Side-chain changes in a minibinder against a Streptomyces beta-propeller protein

The target is a PQQ-binding-like beta-propeller repeat protein from Streptomyces, or possibly one domain of it.

Target sequence: MRCPPLGGRRHESWKFEAGDEVQAPPAVANGMAYFGSVDGKLHAVDTATGRQRWDLAVDGGVTAGRGGLFNSPVLNGNVVYVTTGHGLYAVDAATGRERWRHATDRSFGWSPVMADEMLYAVGFDRSRSSTLYALKL

Starting minibinder sequence: MLTITFPADENPTEEEFAEYLKKILKEVEEGGLPKILERYNLTEEEGKVLLKFAQAMEKYLSQ

No binding is measured here: all structures and outcomes are computed predictions.

The first round puts methionine in place of Phe53, in the binder's third helix, and the model suggests that this lowers affinity. Both side chains rest against the target's Tyr120, Val122 and Leu132, while the binder's Glu10 loses contact with target Asp125. A flexible methionine probably fills this hydrophobic patch less well than a broad, rigid ring. The starting design remains the running best.

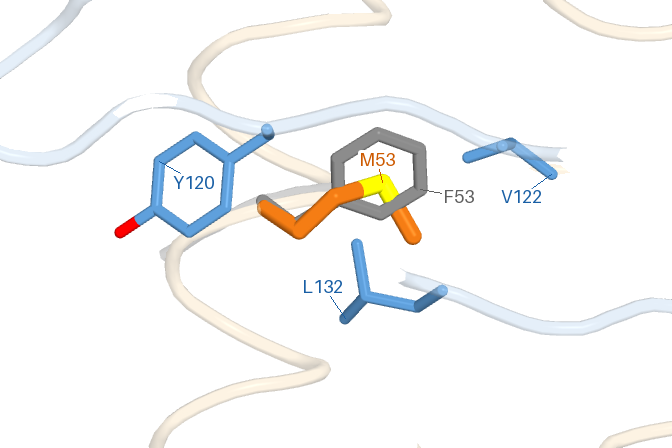
Methionine in place of Phe53, with the old side chain in gray, the new one in orange and the target's Tyr120, Val122 and Leu132 in blue. Dashes in these pictures mark polar contacts in a single prediction; the text goes by what most predictions agree on, which may be fewer bonds.

Next, arginine in place of Leu2 and methionine in place of Ala8 together raise predicted affinity. Position 2, on the binder's strand, keeps its backbone hydrogen bond to target Ala134. In the following loop, Met8 trades alanine's backbone bond to target Arg128 for contact with Phe124, and Asp9 loses its salt bridge to Arg128. In the third helix, Lys52 now pairs with target Asp116, and Phe53 and Ala56 reach Val113. Added nonpolar contact may explain the gain, though neither change can be credited alone. Both are carried forward.

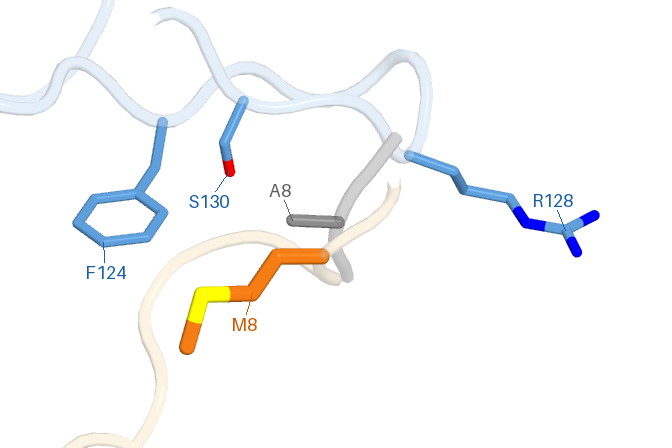
Methionine in place of Ala8, shown with target Phe124, Arg128 and Ser130.

With serine in place of Lys52 and isoleucine in place of Phe53, the interface is likely far worse than that of the running best. The model cannot place this binder with confidence. Serine cannot reproduce the salt bridge to target Asp116, and the smaller, branched isoleucine presumably covers less of Val113, Tyr120, Val122 and Leu132. Either loss could matter, and neither change is kept.

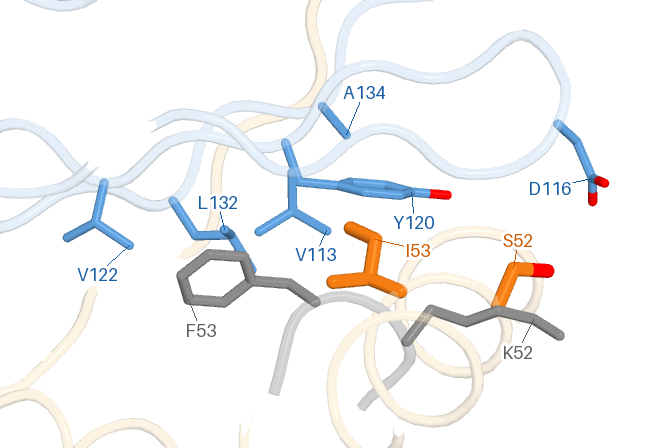
Serine and isoleucine in place of Lys52 and Phe53, with target Val113, Asp116, Tyr120, Val122 and Leu132.

For alanine in place of Asp9 and arginine in place of Glu14, the computed verdict is a gain. Loop position 9 has little contact with the target before or after. Arg14, in the first helix, lies against target Trp110 as glutamate did, and Met8 gains a backbone hydrogen bond to target Arg128. Arginine's flat, positive end can stack on an electron-rich indole ring, a plausible but unisolated contribution. The pair joins the running best.

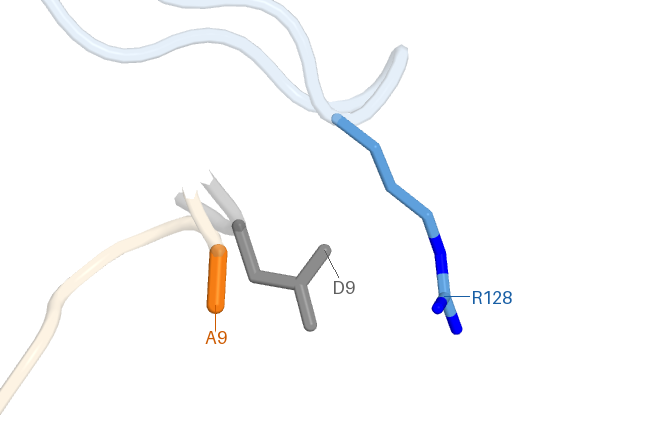
Alanine in place of Asp9, beside target Arg128.

Putting asparagine in place of Phe53 greatly hurts predicted binding, and no reliable arrangement of the complex emerges. A short polar amide is a poor substitute for the ring that covered the target's Val113, Tyr120, Val122 and Leu132, probably because burying it costs hydrogen bonds to water. As the only change in this round, it points directly to the importance of Phe53, which stays.

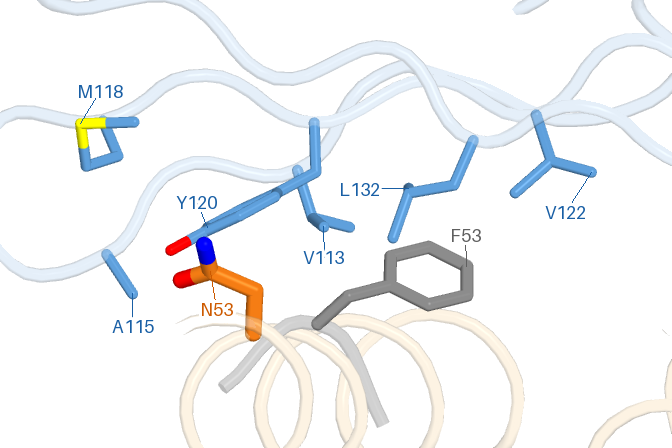
Asparagine in place of Phe53, laid onto the earlier design's pose, with target Val113, Tyr120, Val122 and Leu132.

According to the model, glutamine in place of Thr3 with phenylalanine in place of Met57 probably lowers affinity. Gln3 still meets the target's Thr131 and Tyr133 from the strand, and Phe57 still meets Trp110 and Val113 from the third helix. Elsewhere, the binder's Phe17 gains target Val122, but Phe6 loses Leu132, Ala56 loses Val113, and the Lys52 salt bridge breaks. The bulkier ring may displace the helix, although glutamine could share the blame. Both are dropped.

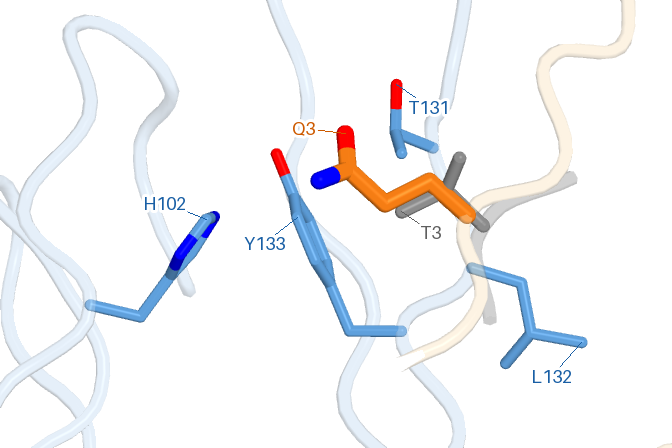
Glutamine in place of Thr3, with target His102, Thr131, Leu132 and Tyr133.

Tyrosine in place of Met57 and phenylalanine in place of Leu61 lower predicted affinity sharply. Phe61 retains leucine's contact with target Trp110, but Tyr57 only grazes Trp110 and Val113, which methionine sat against. Phe17 again reaches target Val122, while Met8 loses its hold on Phe124 and Arg128, and Lys52 parts from Asp116. Both designs with a ring at position 57 thus lose that salt bridge, suggesting limited room there. The running best stands.

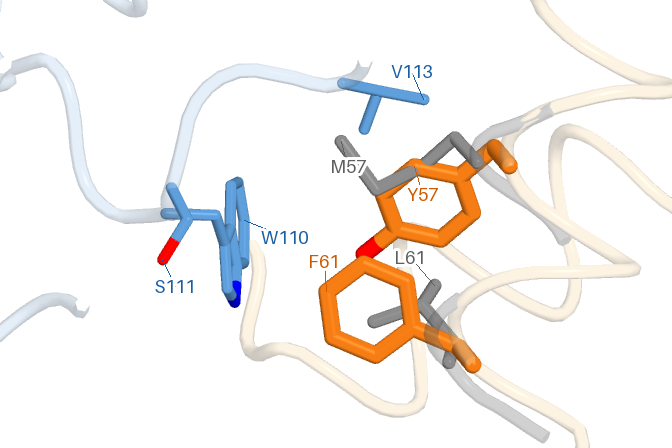
Tyrosine and phenylalanine in place of Met57 and Leu61, with target Trp110, Ser111 and Val113.

Alanine in place of Leu50 gives an interface that is likely worse than that of the running best. Neither side chain makes more than marginal contact with target Leu132, so the contacts do not explain the result. Leucine may help hold the third helix against the rest of the binder, and it is retained.

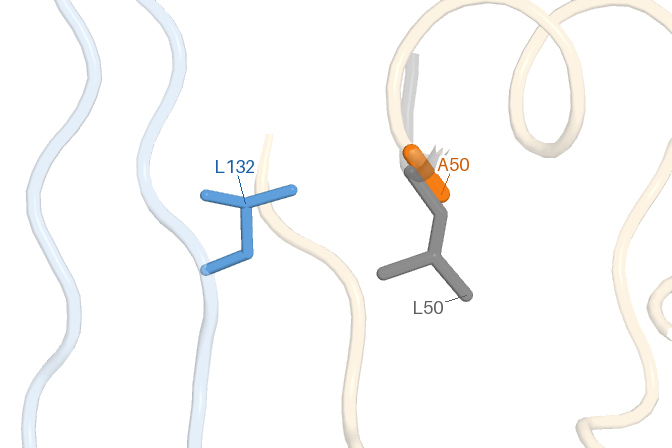
Alanine in place of Leu50, near target Leu132.

Tyrosine in place of Met8 and arginine in place of Glu10, both in the loop after the strand, are computed to be a large loss. Tyr8 forms a hydrogen bond involving the backbone with target Ser130, but gives up methionine's contacts with Phe124 and Arg128. Arg10 leaves target Asp125 and Arg126 and only brushes Phe124. The ring may fit poorly, or the new positive charge may be repelled by the target's arginines. Neither change is adopted.

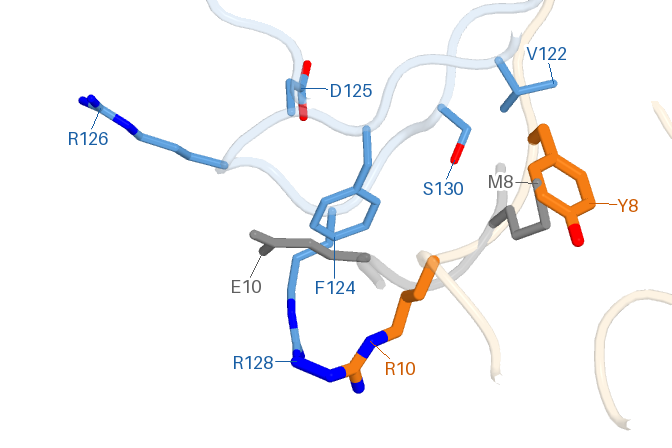
Tyrosine and arginine in place of Met8 and Glu10, with target Phe124, Asp125, Arg126, Arg128 and Ser130.

The combination of alanine in place of Arg2 and glutamine in place of Tyr60 is about neutral for predicted binding. Ala2 preserves the bond to target Ala134, which needs only the backbone. Near the end of the third helix, Gln60 largely gives up tyrosine's contacts with target Ser111 and Val113, including a hydrogen bond to the serine, and Met8 loses its bond to Arg128. Neither original side chain seems essential here, unless the changes offset each other. The running best is unchanged.

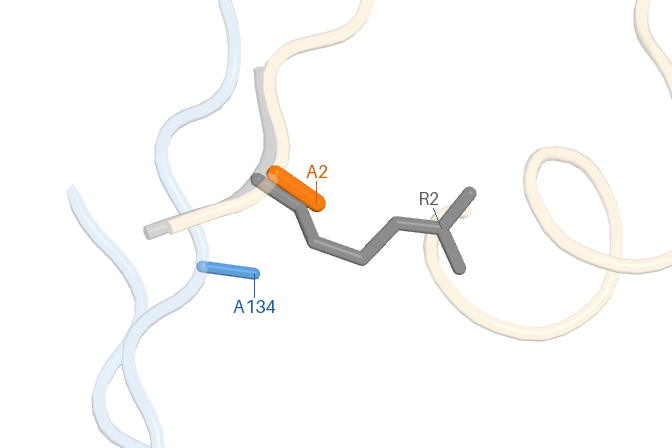
Alanine in place of Arg2, opposite target Ala134.

The model indicates that proline in place of Glu10 with arginine in place of Lys52 probably boosts affinity. Pro10 has only faint contact with target Asp125 and Arg126, less than glutamate had, but may stiffen the loop. Arg52 keeps the salt bridge to target Asp116 and also lies against Ala115 and Tyr120, so its longer side chain appears to supply both charge pairing and surface contact. The two effects are not separated, and both changes are carried forward.

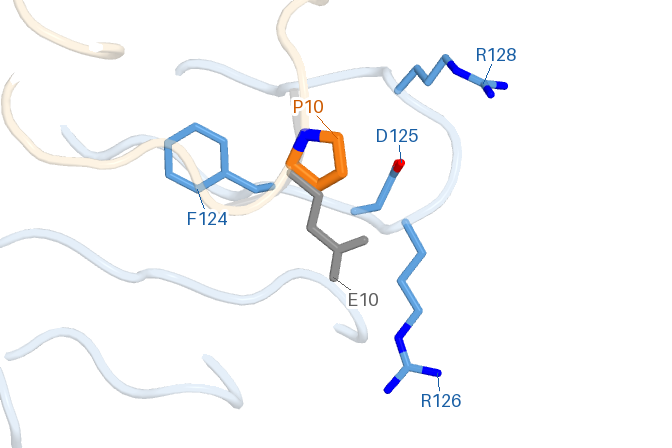
Proline in place of Glu10, with target Phe124, Asp125, Arg126 and Arg128.

Asparagine in place of Thr5, on the binder's strand, raises predicted affinity. Threonine only skims the target's Ser129, Ser130 and Thr131, whereas the asparagine amide hydrogen-bonds to Thr131. This added link between the paired strands is the likely benefit, and it appears to outweigh the loss of contact between the binder's Pro12 and target Phe124. Asn5 enters the running best.

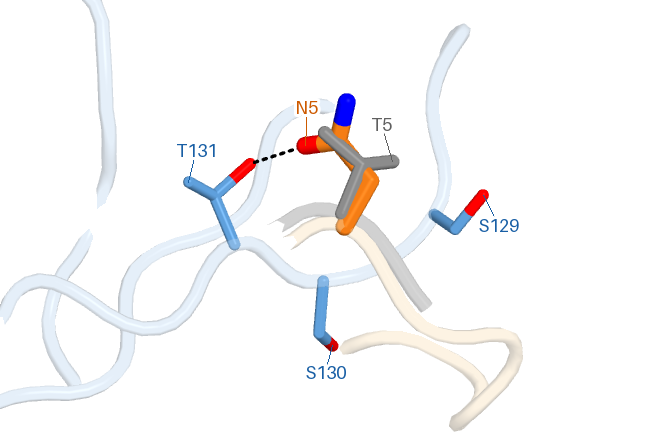
Asparagine in place of Thr5, with target Ser129, Ser130 and Thr131.

With leucine in place of Arg2 and aspartate in place of Arg14, the interface is likely worse than that of the running best. The backbone bond to target Ala134 persists, while Asp14 hydrogen-bonds to Trp110 instead of lying against it. In the third helix, Arg52 loses target Ala115, Ala56 loses Val113 and Tyr60 loses Ser111. The new hydrogen bond seems not to repay the lost packing, and both arginines stay.

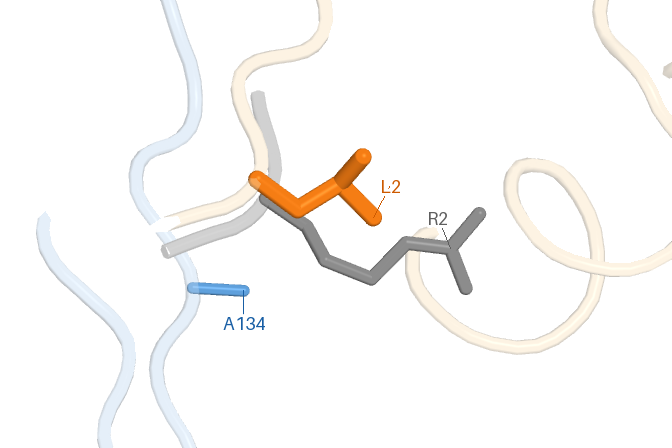
Leucine in place of Arg2, opposite target Ala134.

For aspartate in place of Arg14 on its own, the computed verdict is a large loss. Again a hydrogen bond replaces packing against target Trp110. The contacts with target Phe124 also shift, passing from the binder's Pro10 and Asn11 to Met8, Pro12 and Phe17, and Met8 no longer rests on Ser130. This isolates position 14 and suggests that the tryptophan prefers a long, positive neighbor to a short acid. The change is discarded.

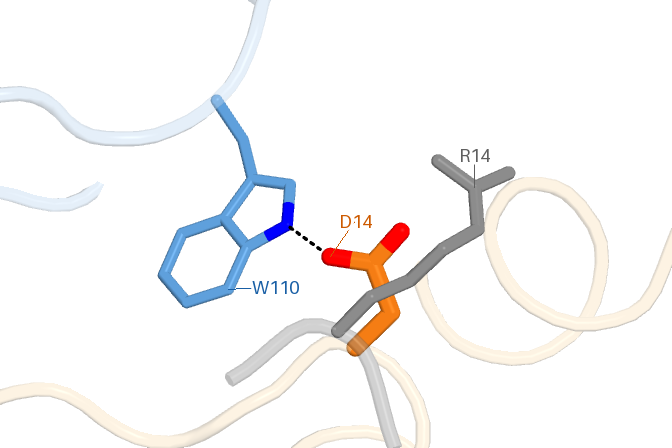
Aspartate in place of Arg14, beside target Trp110.

Pairing alanine in place of Pro12 with aspartate in place of Arg14 hurts predicted binding. In the loop, Ala12 settles against target Trp110, which proline hardly reached. Asp14 makes the same hydrogen bond as before, and Asn11 loses target Phe124. The loss is milder than with aspartate alone, perhaps because alanine restores some cover to the tryptophan, but neither change is kept.

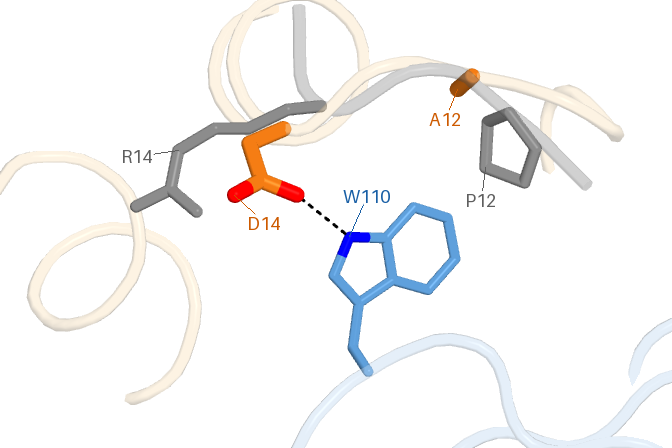
Alanine and aspartate in place of Pro12 and Arg14, with target Trp110.

By the model's estimate, threonine in place of Pro10 with lysine in place of Leu61 lowers affinity greatly. Pro10 contacts target Phe124 in the running best, whereas Thr10 meets Arg126. Lys61 finds no stable partner, abandoning leucine's contact with target Trp110. Pro12 replaces Asn11 against Phe124, and Arg52 slips off target Ala115 and Tyr120. A looser loop and a charge at a hydrophobic contact could each contribute. The running best holds.

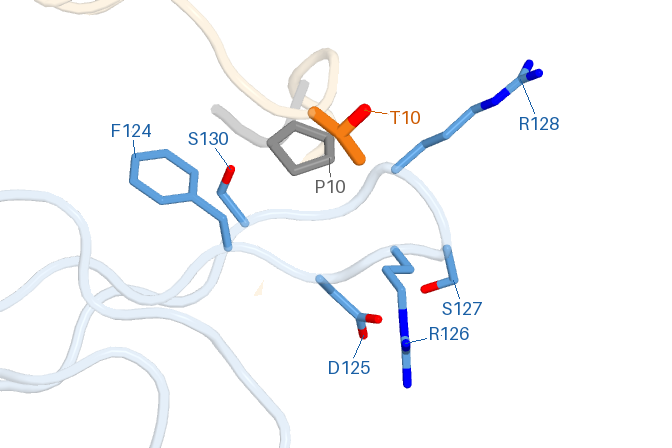
Threonine in place of Pro10, with target Phe124, Asp125, Arg126 and Arg128.

Phenylalanine in place of Arg2 and alanine in place of Arg14 reduce predicted affinity steeply. Phe2 adds packing on target Ala134 to the usual backbone bond, and Ala14 still touches Trp110, though a methyl group can cover little of it. The contacts with target Phe124 shift as they did with aspartate alone, and Arg52 loses Ala115. That resemblance suggests the missing Arg14 is responsible, without clearing phenylalanine. Both are set aside.

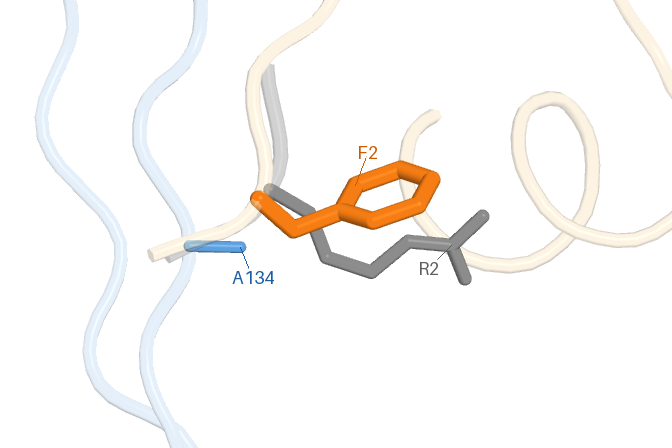
Phenylalanine in place of Arg2, opposite target Ala134.

Alanine in place of Met8 with aspartate in place of Leu61 leaves an interface that is likely far worse than that of the running best. Met8 both hydrogen-bonds to and rests on target Ser130, which Ala8 scarcely reaches. Asp61, like lysine before it, holds no lasting contact with the target. Pro12 and Phe17 replace Pro10 and Asn11 against target Phe124, and Arg52 loses Ala115. Charge of either sign seems ill suited to position 61, though it is never tested alone. Neither change is retained.

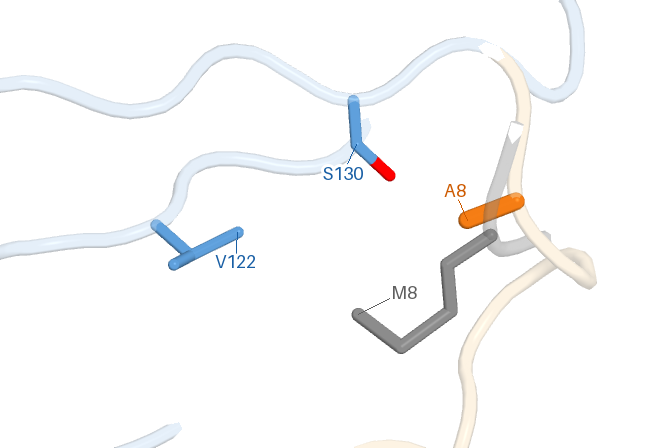
Alanine in place of Met8, with target Val122 and Ser130.

Valine in place of Arg2 and tryptophan in place of Tyr60 come out as a large computed loss. Val2 keeps the backbone bond to target Ala134, but Trp60 loses tyrosine's contacts with Ser111 and Val113 and gains no steady replacement. The binder's Met1 also leaves target Trp100, and Arg52 leaves Ala115 and Tyr120. Since the smaller glutamine appeared tolerated at position 60, the indole may be too bulky, although valine could contribute. The pair is not kept.

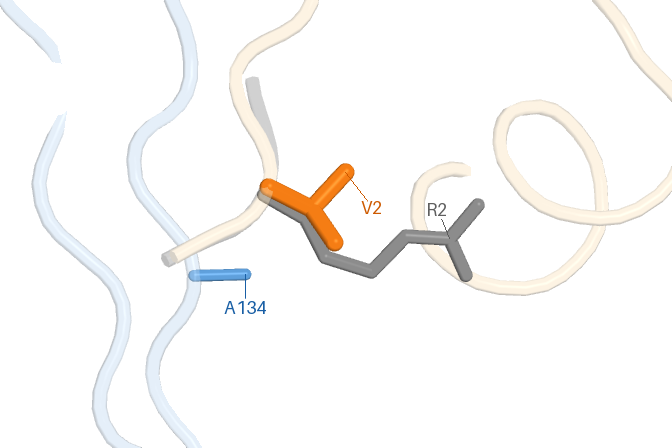
Valine in place of Arg2, opposite target Ala134.

The best design overall is the one formed when asparagine replaces Thr5. It carries Arg2, Asn5, Met8, Ala9, Pro10, Arg14 and Arg52, has a confidently modelled interface, and is predicted to bind far better than the starting design.

Final sequence: MRTINFPMAPNPTREEFAEYLKKILKEVEEGGLPKILERYNLTEEEGKVLLRFAQAMEKYLSQ

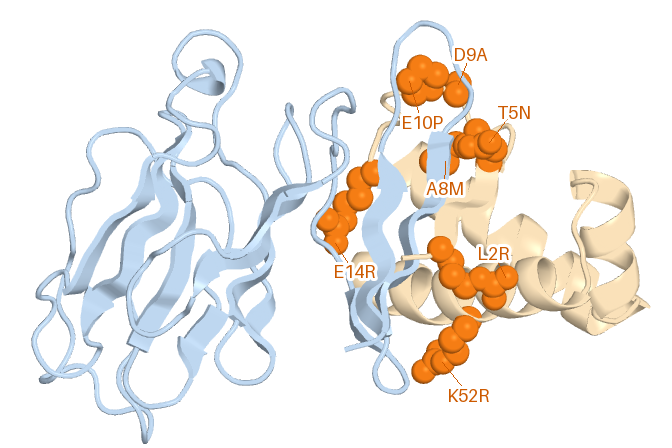
The final complex, with the target in pale blue, the binder in pale orange and the side chains that differ from the start as orange spheres.

For this target, the predictions favor a binder strand whose backbone pairs with target Ser130, Leu132 and Ala134, through positions 6, 4 and 2. Met1 lies against the target's Trp100, His102, Tyr133 and Leu135, and a polar amide at position 5 adds a bond to Thr131. The best loop has methionine at position 8 on target Ser130 and proline at position 10 on Phe124, although neither is tested alone.

From the helices, the predictions favor phenylalanine at position 53 over the target's hydrophobic patch of Val113, Tyr120, Val122 and Leu132, with arginine at position 52 reaching Asp116. Target Trp110 is best served by arginine at position 14, alongside the nonpolar Phe17 and Leu61, and Val113 by the flexible Met57. They disfavor a smaller or polar residue at position 53, a short acid at 14 and trimming Leu50. On the weaker evidence of paired changes, they also disfavor rings at position 57, tryptophan at 60 and a charge at 61.